# Reshaping a nanobody against a streptococcal enzyme IIA

The target was a putative cellobiose-specific PTS enzyme IIA from Streptococcus, possibly one domain of it: MNDIQMASFKIISAVGTAKSYYIEAIRFSENGEFEKAQENMEKGKESYKEGHEVHFKLIQEEAGGGNQDVTVLLVHAEDQLMSTETIQLLAEKMINANKRLYKLENK

The starting binder was this nanobody: QLQLVESGGGLVQAGGSMRLSCAASGSIIGDIVGWHRQAPGKQRELVAAIFGNQSAVDDSVKGRFTISRDNTKNTVYLQMNSLKVEDTAVYYCARIRLRLGAFYYWGQGTQVTVSS

Computed backbone of the complex, before any changes:
């Protein structure tokens, strides 16, 4: 029980950190700071990977016949993994759009 | 605007105890609140978290650290007992709202230094 709760907390924290980096990357791109935007995207992907690895261990334990309890906290960790992956994709799209706008505004 | 303010850090001898406080500017009912630490040259790690009646601590501090909260003060506490030199770090409080998704570390941190 405590191991599942701690894993869930770790996932939520890691992907929440990733989401913060992705949002900050968008804000840097809105200001024309594209190198900083890319740095934040890379940090976000690194943090997301950490959360995904904790989640993958839970999947491996269940596949190995381990006993897993489903809690609201675990469900929240799952929804944050998916939400943060979506935000990563959208952040990349928005940064690219901002690059095009920056070029047009500085002609 | 949600703000978290950490306090209670300082210098303590190995084997001693210390309590950290994380005061929130608004209600923390329905939120996940976690304590993270970052030692020099190391990555930040989650050491304890609380949500409702559920709490957990990392294996490295199990039996020594306890997380609790006081909803009337919107404050989360980290009680640290049997402190070791390896517990030396900056401790950060972070809040995650279930309805709004994950949030980031919001405070400046509080330094905990454990001397031998």
């Amino acid at each position: 029980m405590n191991d599942i709760q701690m894993a869930s907390f770790k996932i939520i924290s890691a992907v929440g950190t990733a989401k913060s980096y992705y949002i900050e990357a968008i804000r840097f791109s809105e200001n024309g700071e594209f190198e900083k935007a890319q740095e934040n995207m890379e940090k976000g992907k690194e943090s997301y990977k950490e959360g995904h690895e904790v989640h993958f261990k839970l999947i491996q334990e269940e596949a190995g016949g381990g006993n897993q309890d489903v809690t609201v906290l675990l469900v929240h960790a799952e929804d944050q993994l998916m939400s943060t992956e979506t935000i990563q994709l959208l952040a990349e799209k928005m940064i690219n759009a901002n690059k095009r706008l920056y070029k047009l505004e500085n002609k | 605007q949600l703000q978290l303010v950490e306090s209670g850090g300082g210098l303590v001898q190995a084997g001693g105890s210390m309590r950290l406080s994380c005061a929130a500017s608004g209600s923390i009912i329905g939120d996940i609140v976690g304590w993270h630490r970052q030692a020099p040259g190391k990555q930040r790690e989650l050491v304890a978290a609380i949500f409702g009646n559920q709490s957990a601590v990392d294996d490295s501090v199990k039996g020594r650290f306890t997380i609790s909260r006081d909803n009337t003060k919107n404050t989360v506490y980290l009680q640290m007992n049997s402190l070791k030199v390896e517990d030396t770090a900056v401790y950060y409080c972070a809040r995650i709202r279930l309805r709004l998704g994950a949030f980031y570390y919001w405070g400046q941190g509080t330094q905990v230094t454990v001397s031998s």

The site lay on the target's helices. Binder residues Ile32, Leu46, Ala49, Phe51 and Ala56 gathered around target Phe9, while the CDR3 loop reached target Ile12, Gly16 and His76. Binder His36 hydrogen-bonded to target Ser13, and binder Asp58 formed a salt bridge with target Lys10.

All structures and binding effects here came from computation, not experiment. Numbering is sequential along each chain, without an antibody scheme, and residues belong to the binder unless marked as the target's. Each candidate was built from, and compared with, the best design so far, called the incumbent.

## CDR2 and CDR3 along the target helix

Ala49Val+Ile96Met+Tyr104Trp underperformed the starting design in silico. Ala49 had rested against target Phe9 and Ile96 against target Ile12, while Tyr104 had grazed the helix. The candidate could not be placed reliably on the target, so crowding by larger side chains was only a possible explanation.

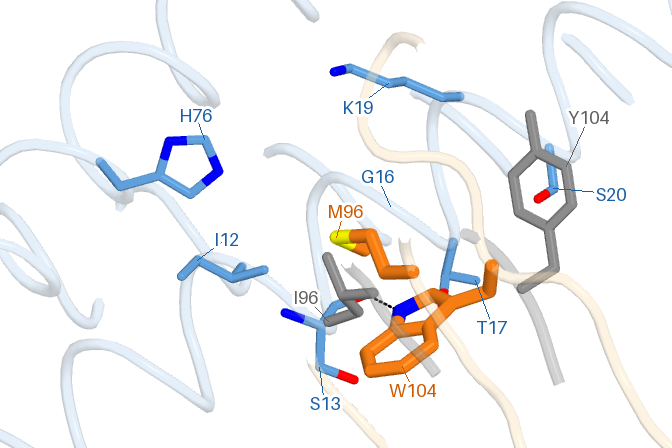
Tyr104Trp and Ile96Met near target Ile12, Gly16 and Ser20, with old side chains gray, new ones orange and target residues blue. Throughout, dashed lines are the polar contacts of just the one model drawn; a bond that most other predictions lack is treated as absent in the text.

Ala49Ile+Ala56Asn+Asp58Leu was less likely to bind, by the model. It enlarged the alanines facing target Phe9 and removed the charge paired with target Lys10. Either change could have hurt, but no dependable structure emerged.

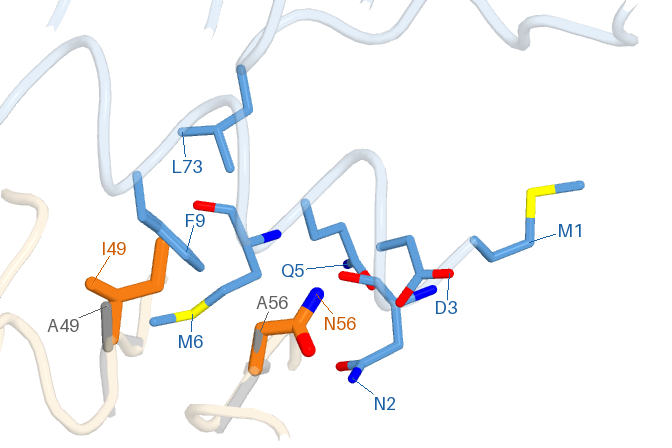
Ala56Asn and Ala49Ile, overlaid on the earlier design's pose, near target Gln5, Met6 and Phe9.

Ser55Thr+Ala56Gly+Tyr104Val roughly matched the incumbent in silico and was not kept. The binder shifted: Gly56 gave up alanine's packing and Leu98 left target His76. Perhaps in compensation, Val104 settled against target Ser13 and Gly16, and Ile96 reached that same serine.

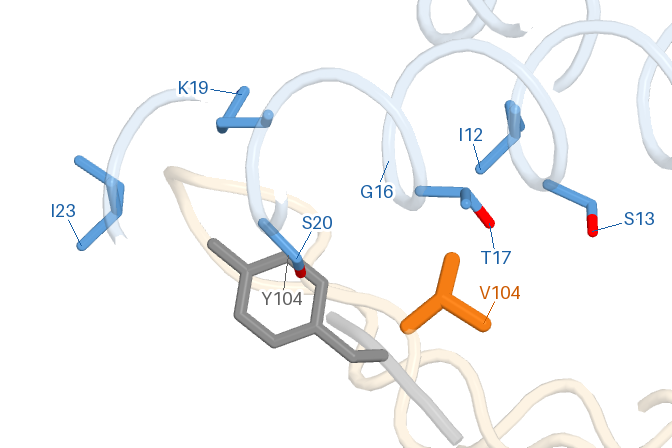
Tyr104Val beside target Ser13, Gly16 and Thr17.

With Ala49Leu+Gly101Lys+Tyr105Phe, the model made binding less likely. Gly101 had only brushed target Lys19 and Gln80, and Tyr105 had lacked a steady partner. Leucine may have crowded target Phe9, or the new lysine repelled target Lys19, but the placement was too uncertain to tell.

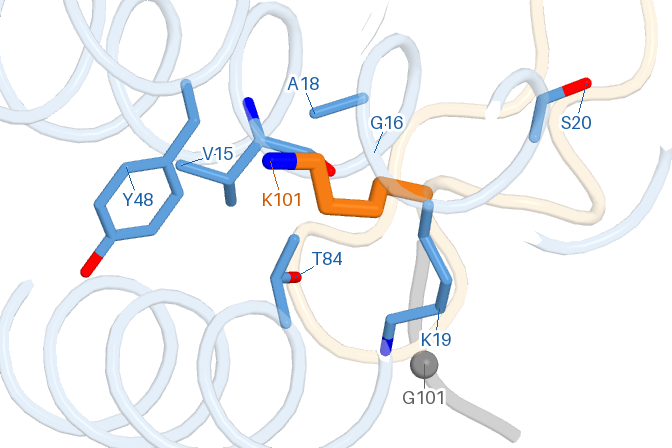
Gly101Lys, superimposed on the earlier design's pose, near target Gly16, Lys19 and Ser20.

Tyr104Val alone was about as likely to bind as the incumbent, by the model. Valine nestled against target Gly16, where tyrosine had made glancing contact, and Ile96 gained target Ser13. The added packing brought no clear benefit, and the replacement was dropped.

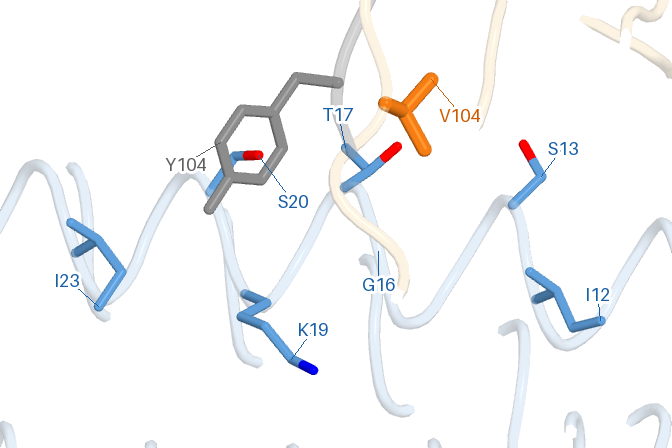
Tyr104Val facing target Ser13, Gly16 and Ser20.

Tyr105Glu made no appreciable difference in silico. Neither side chain touched the target steadily, which probably explained why exchanging a ring for a charge was tolerated. The starting design remained the incumbent.

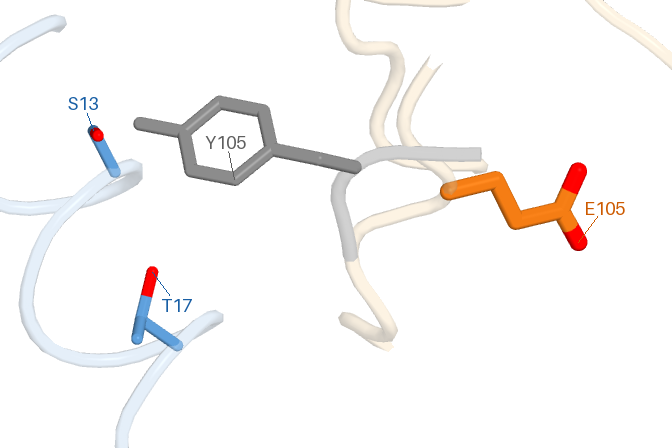
Tyr105Glu with target Ser13 and Thr17.

## Around target Gln5, Phe9 and Ser13

Gln54Leu outperformed the starting design in silico and became the incumbent. Glutamine had hydrogen-bonded to target Gln5, whereas leucine packed against it. An exposed hydrogen bond competes with water, so covering the carbon portion of that target side chain may have been worth more.

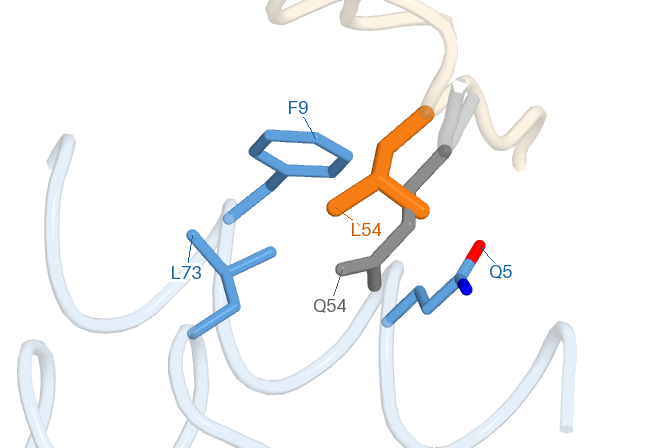
Gln54Leu near target Gln5, Phe9 and Leu73.

Ala49Met+Ala56Tyr+Asp58Val was far less likely to bind than the new incumbent, by the model. Bulky residues replaced the alanines against target Phe9, and valine could not keep the salt bridge to target Lys10. No credible complex formed, consistent with an overfilled interface.

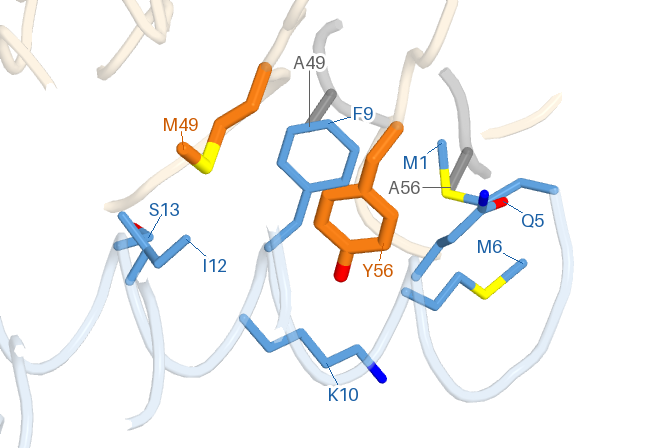
Ala56Tyr and Ala49Met around target Met6, Phe9 and Lys10.

Ala49Val+Leu54Thr+Ser55Arg underperformed by a wide margin in silico. It added bulk beside target Phe9, removed the useful leucine from target Gln5 and put a long cation at a lightly engaged position. Without a trustworthy pose, these effects could not be separated.

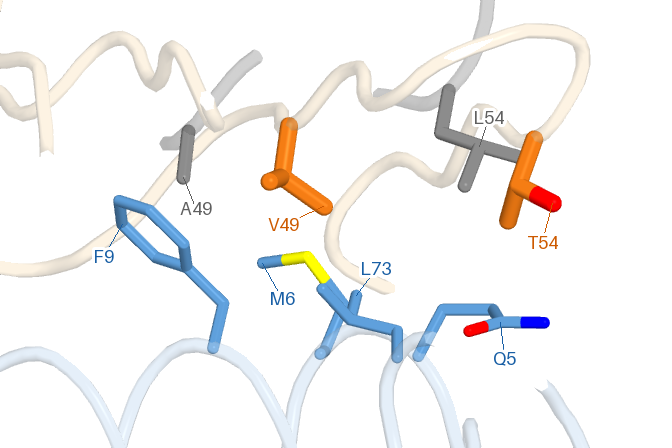
Leu54Thr and Ala49Val near target Gln5 and Phe9.

The model rated Val57Tyr+Ile96Val+Tyr104Val less likely to bind. Position 57 lost its backbone hydrogen bond to target Asn2, and target Ser13 lost both the packing from position 96 and the hydrogen bond that Tyr104 made in this incumbent. A backbone bond from Val104 to target Ser20, and Phe103 lying against target Lys19, apparently did not compensate.

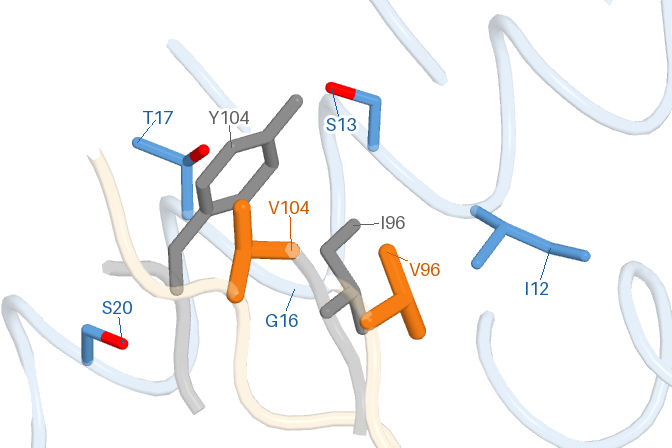
Tyr104Val and Ile96Val along target Ile12, Ser13 and Ser20.

Ala49Trp+Ala102Asp+Tyr104Ser heavily underperformed in silico and could not be positioned with confidence. Tryptophan was plausibly too large for alanine's place at target Phe9. However, the candidate also added a charge near target Lys19 and Gln80 and removed the ring covering target Ser13, Gly16 and Thr17.

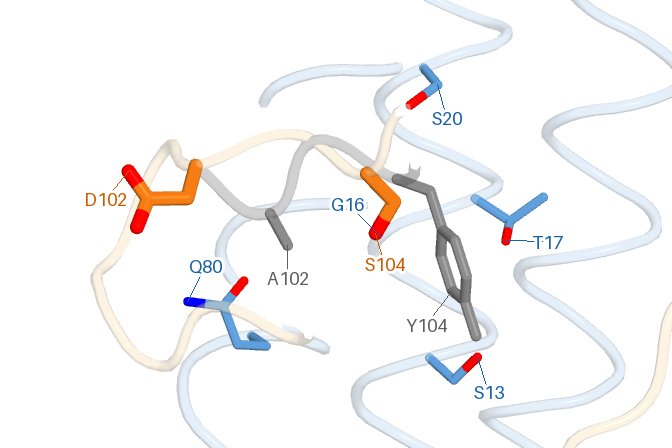
Tyr104Ser and Ala102Asp with target Ser13, Gly16 and Gln80.

On its own, Val57Tyr was less likely to bind, by the model. The backbone hydrogen bond to target Asn2 gave way to faint contact with target Met1 and Met6. The larger side chain may have displaced the backbone without finding a useful surface itself.

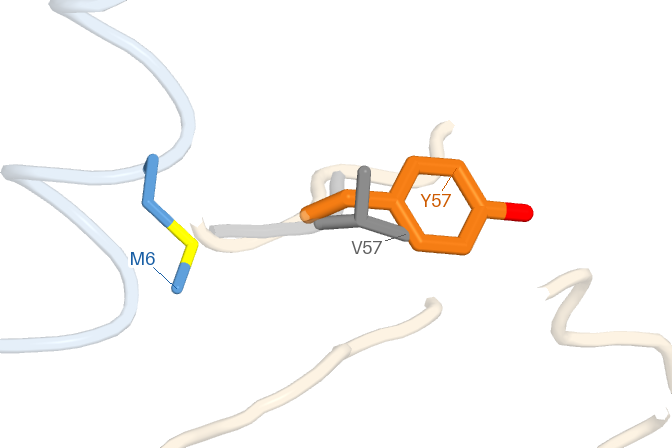
Val57Tyr beside target Met6.

## The surface from target Phe9 to Lys19 and His76

Val57Tyr+Ile96Glu+Phe103Tyr outperformed the incumbent in silico, and all three replacements were carried forward. Position 96 switched from target Ile12 and Ser13 to packing and hydrogen bonding with target His76, a natural partner for a carboxylate. Tyr103 lay across target Lys19 and Ile23, whereas phenylalanine had skimmed target Ser20.

Elsewhere, Leu54 reached target Phe9 and Trp106 hydrogen-bonded to target Thr17, while His36 lost its bond to target Ser13. Since Val57Tyr had hurt alone, the gain probably came from one or both CDR3 replacements.

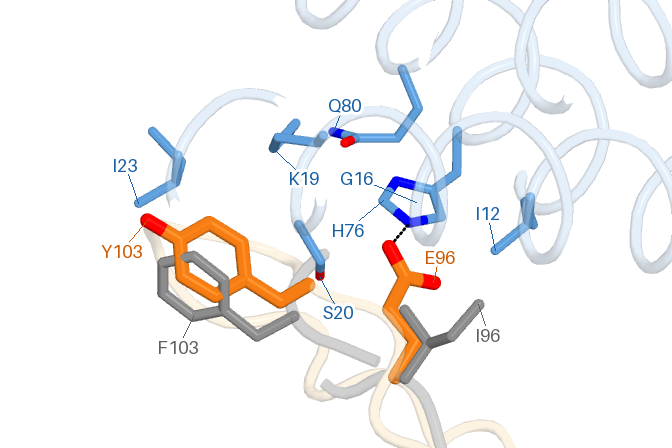
Ile96Glu and Phe103Tyr near target Lys19, Ile23 and His76.

Ser55His+Ala102Trp+Tyr104Ser left binding less likely, by the model. His55 stayed peripheral and Trp102 found no stable partner. Ser104 made a backbone hydrogen bond to target Ser20 but surrendered tyrosine's packing against target Ser13 and Gly16, a plausible cost even though His36 recovered its bond.

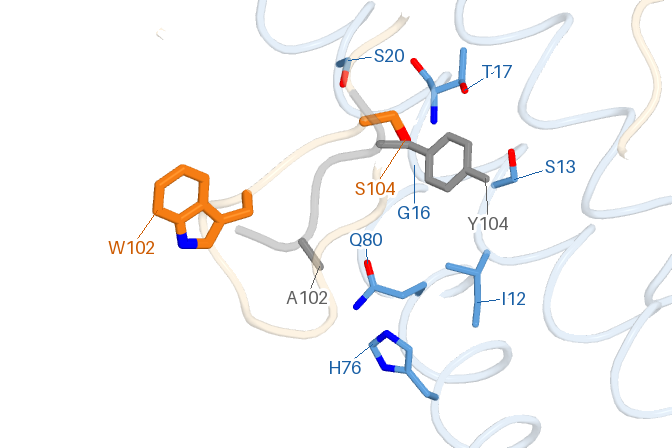
Tyr104Ser and Ala102Trp with target Ser13, Ser20 and Gln80.

In silico, Ile32Tyr+Ala56Thr+Ala102Asp greatly underperformed. Tyr32 kept target Phe9 and Ile12 and added target Leu73 and His76, while Thr56 added target Gln5. Yet Leu54 lost target Phe9, and Asp102 held no lasting contact. The extra bulk may have disturbed an already close fit.

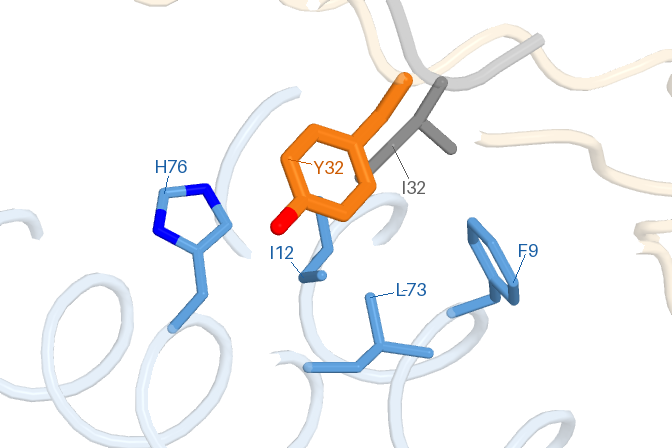
Ile32Tyr among target Phe9, Ile12, Leu73 and His76.

Ala102Trp+Tyr103Glu+Tyr104Val was less likely to bind, according to the model. Trp102 met target Lys19, but Glu103 no longer covered that lysine or target Ile23, a nonpolar neighbor ill suited to a carboxylate. Val104 kept only target Gly16, Glu96 stopped packing against target His76, and Trp106 lost its bond to target Thr17.

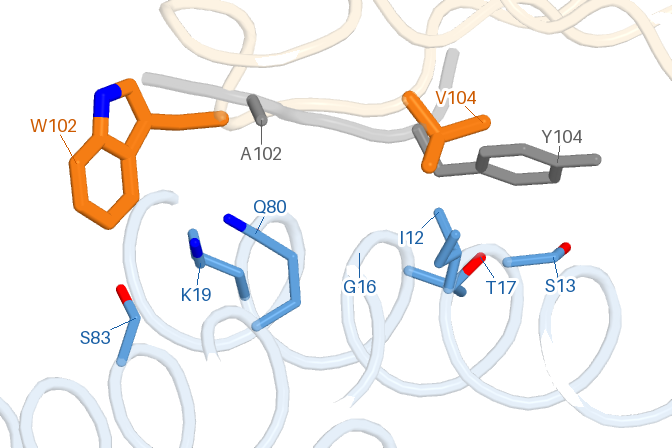
Tyr104Val and Ala102Trp near target Ser13, Gly16 and Lys19.

## CDR3 and the neighboring loops

Leu54Ile+Arg97Ala+Tyr103Pro was more likely to bind, by the model, and took over as incumbent. Ile54 retained target Gln5 and Phe9, position 97 still had no steady contact, and Pro103 kept target Ile23 while exchanging target Lys19 for Ser20.

Although Leu98 loosened from target His76, Gly101 gained a backbone hydrogen bond to target Lys19, Ala102 met target Gln80, and Tyr105 met target Ser20. Proline restricts the backbone and may have favored a better-fitting loop, but no replacement here was tested alone.

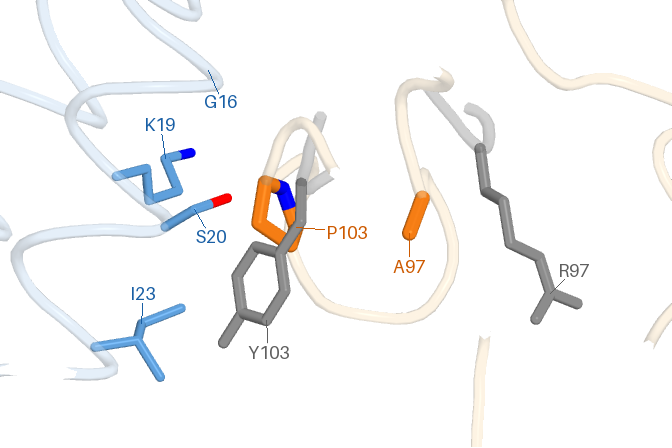
Tyr103Pro and Arg97Ala with target Lys19, Ser20 and Ile23.

Ile32Val+Phe51Tyr+Tyr104Phe underperformed sharply in silico. The replaced positions kept their packing partners, and His36 regained target Ser13. However, position 104 lost a backbone-to-backbone hydrogen bond with target Gly16, and the new contacts of Gly101, Ala102 and Tyr105 vanished. These conservative changes seemed to unseat CDR3, though the contacts did not reveal how.

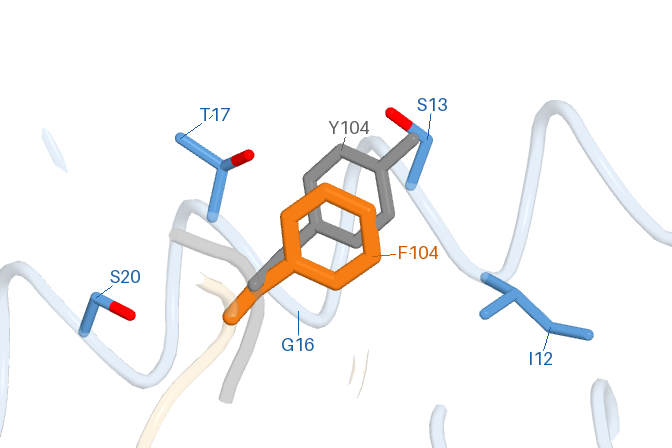
Tyr104Phe beside target Ser13, Gly16 and Ser20.

Ile54Trp+Leu98Thr+Ala102Asn came out less likely to bind, by the model. Trp54 left target Gln5 and Phe9 for Leu73, perhaps because it was too large for isoleucine's place. Thr98 lost leucine's light touch on target His76, while Asn102 still met target Gln80.

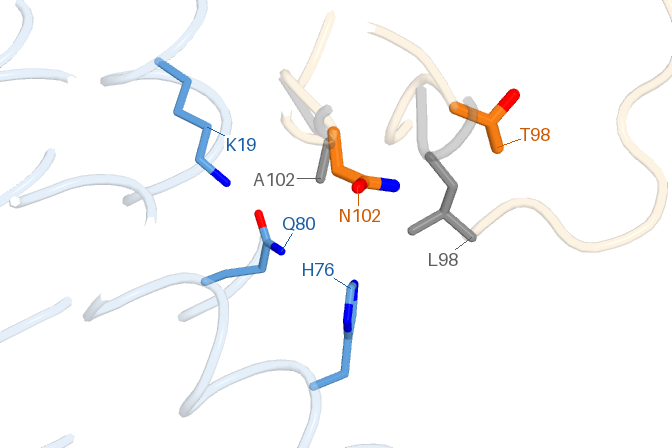
Ala102Asn and Leu98Thr near target Lys19, His76 and Gln80.

## The whole interface

The best design carried Gln54Ile+Val57Tyr+Ile96Glu+Arg97Ala+Phe103Pro. It far outperformed the start in silico, with moderate confidence in its predicted interface.

Its sequence was: QLQLVESGGGLVQAGGSMRLSCAASGSIIGDIVGWHRQAPGKQRELVAAIFGNISAYDDSVKGRFTISRDNTKNTVYLQMNSLKVEDTAVYYCAREALRLGAPYYWGQGTQVTVSS

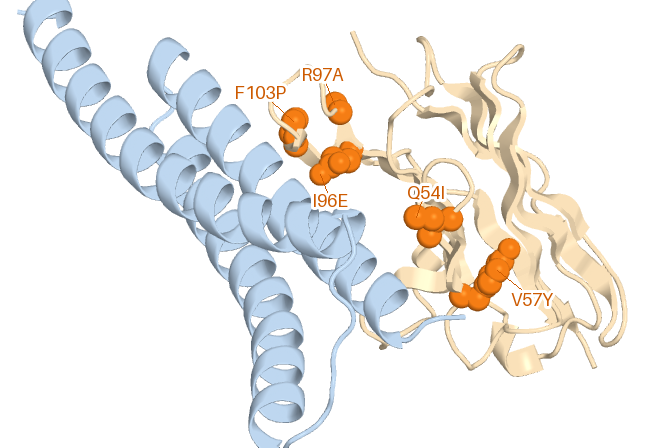
The final complex, with the target pale blue, the binder pale orange and side chains that differ from the start as orange spheres.

The predictions favored a snug nonpolar cluster around target Phe9, built from Ile32, Leu46, Phe51, small alanines at 49 and 56, and leucine or isoleucine at 54. In CDR3 they favored, in combination, glutamate at 96 facing target His76, a ring such as proline or tyrosine at 103 against target Ile23, and tyrosine at 104 over target Ser13 and Gly16. Small residues at 101 and 102 suited the approach to target Lys19 and Gln80.

The predictions argued most consistently against enlarging Ala49: every candidate that did so lost a reliable pose, although each carried other replacements too. They also disfavored Val57Tyr alone, and combinations that enlarged Ala56 or Ala102 or put threonine or tryptophan at 54. Overall, they appeared to reward a close fit at target Phe9 and a well-seated CDR3 more than added bulk or the preservation of every hydrogen bond.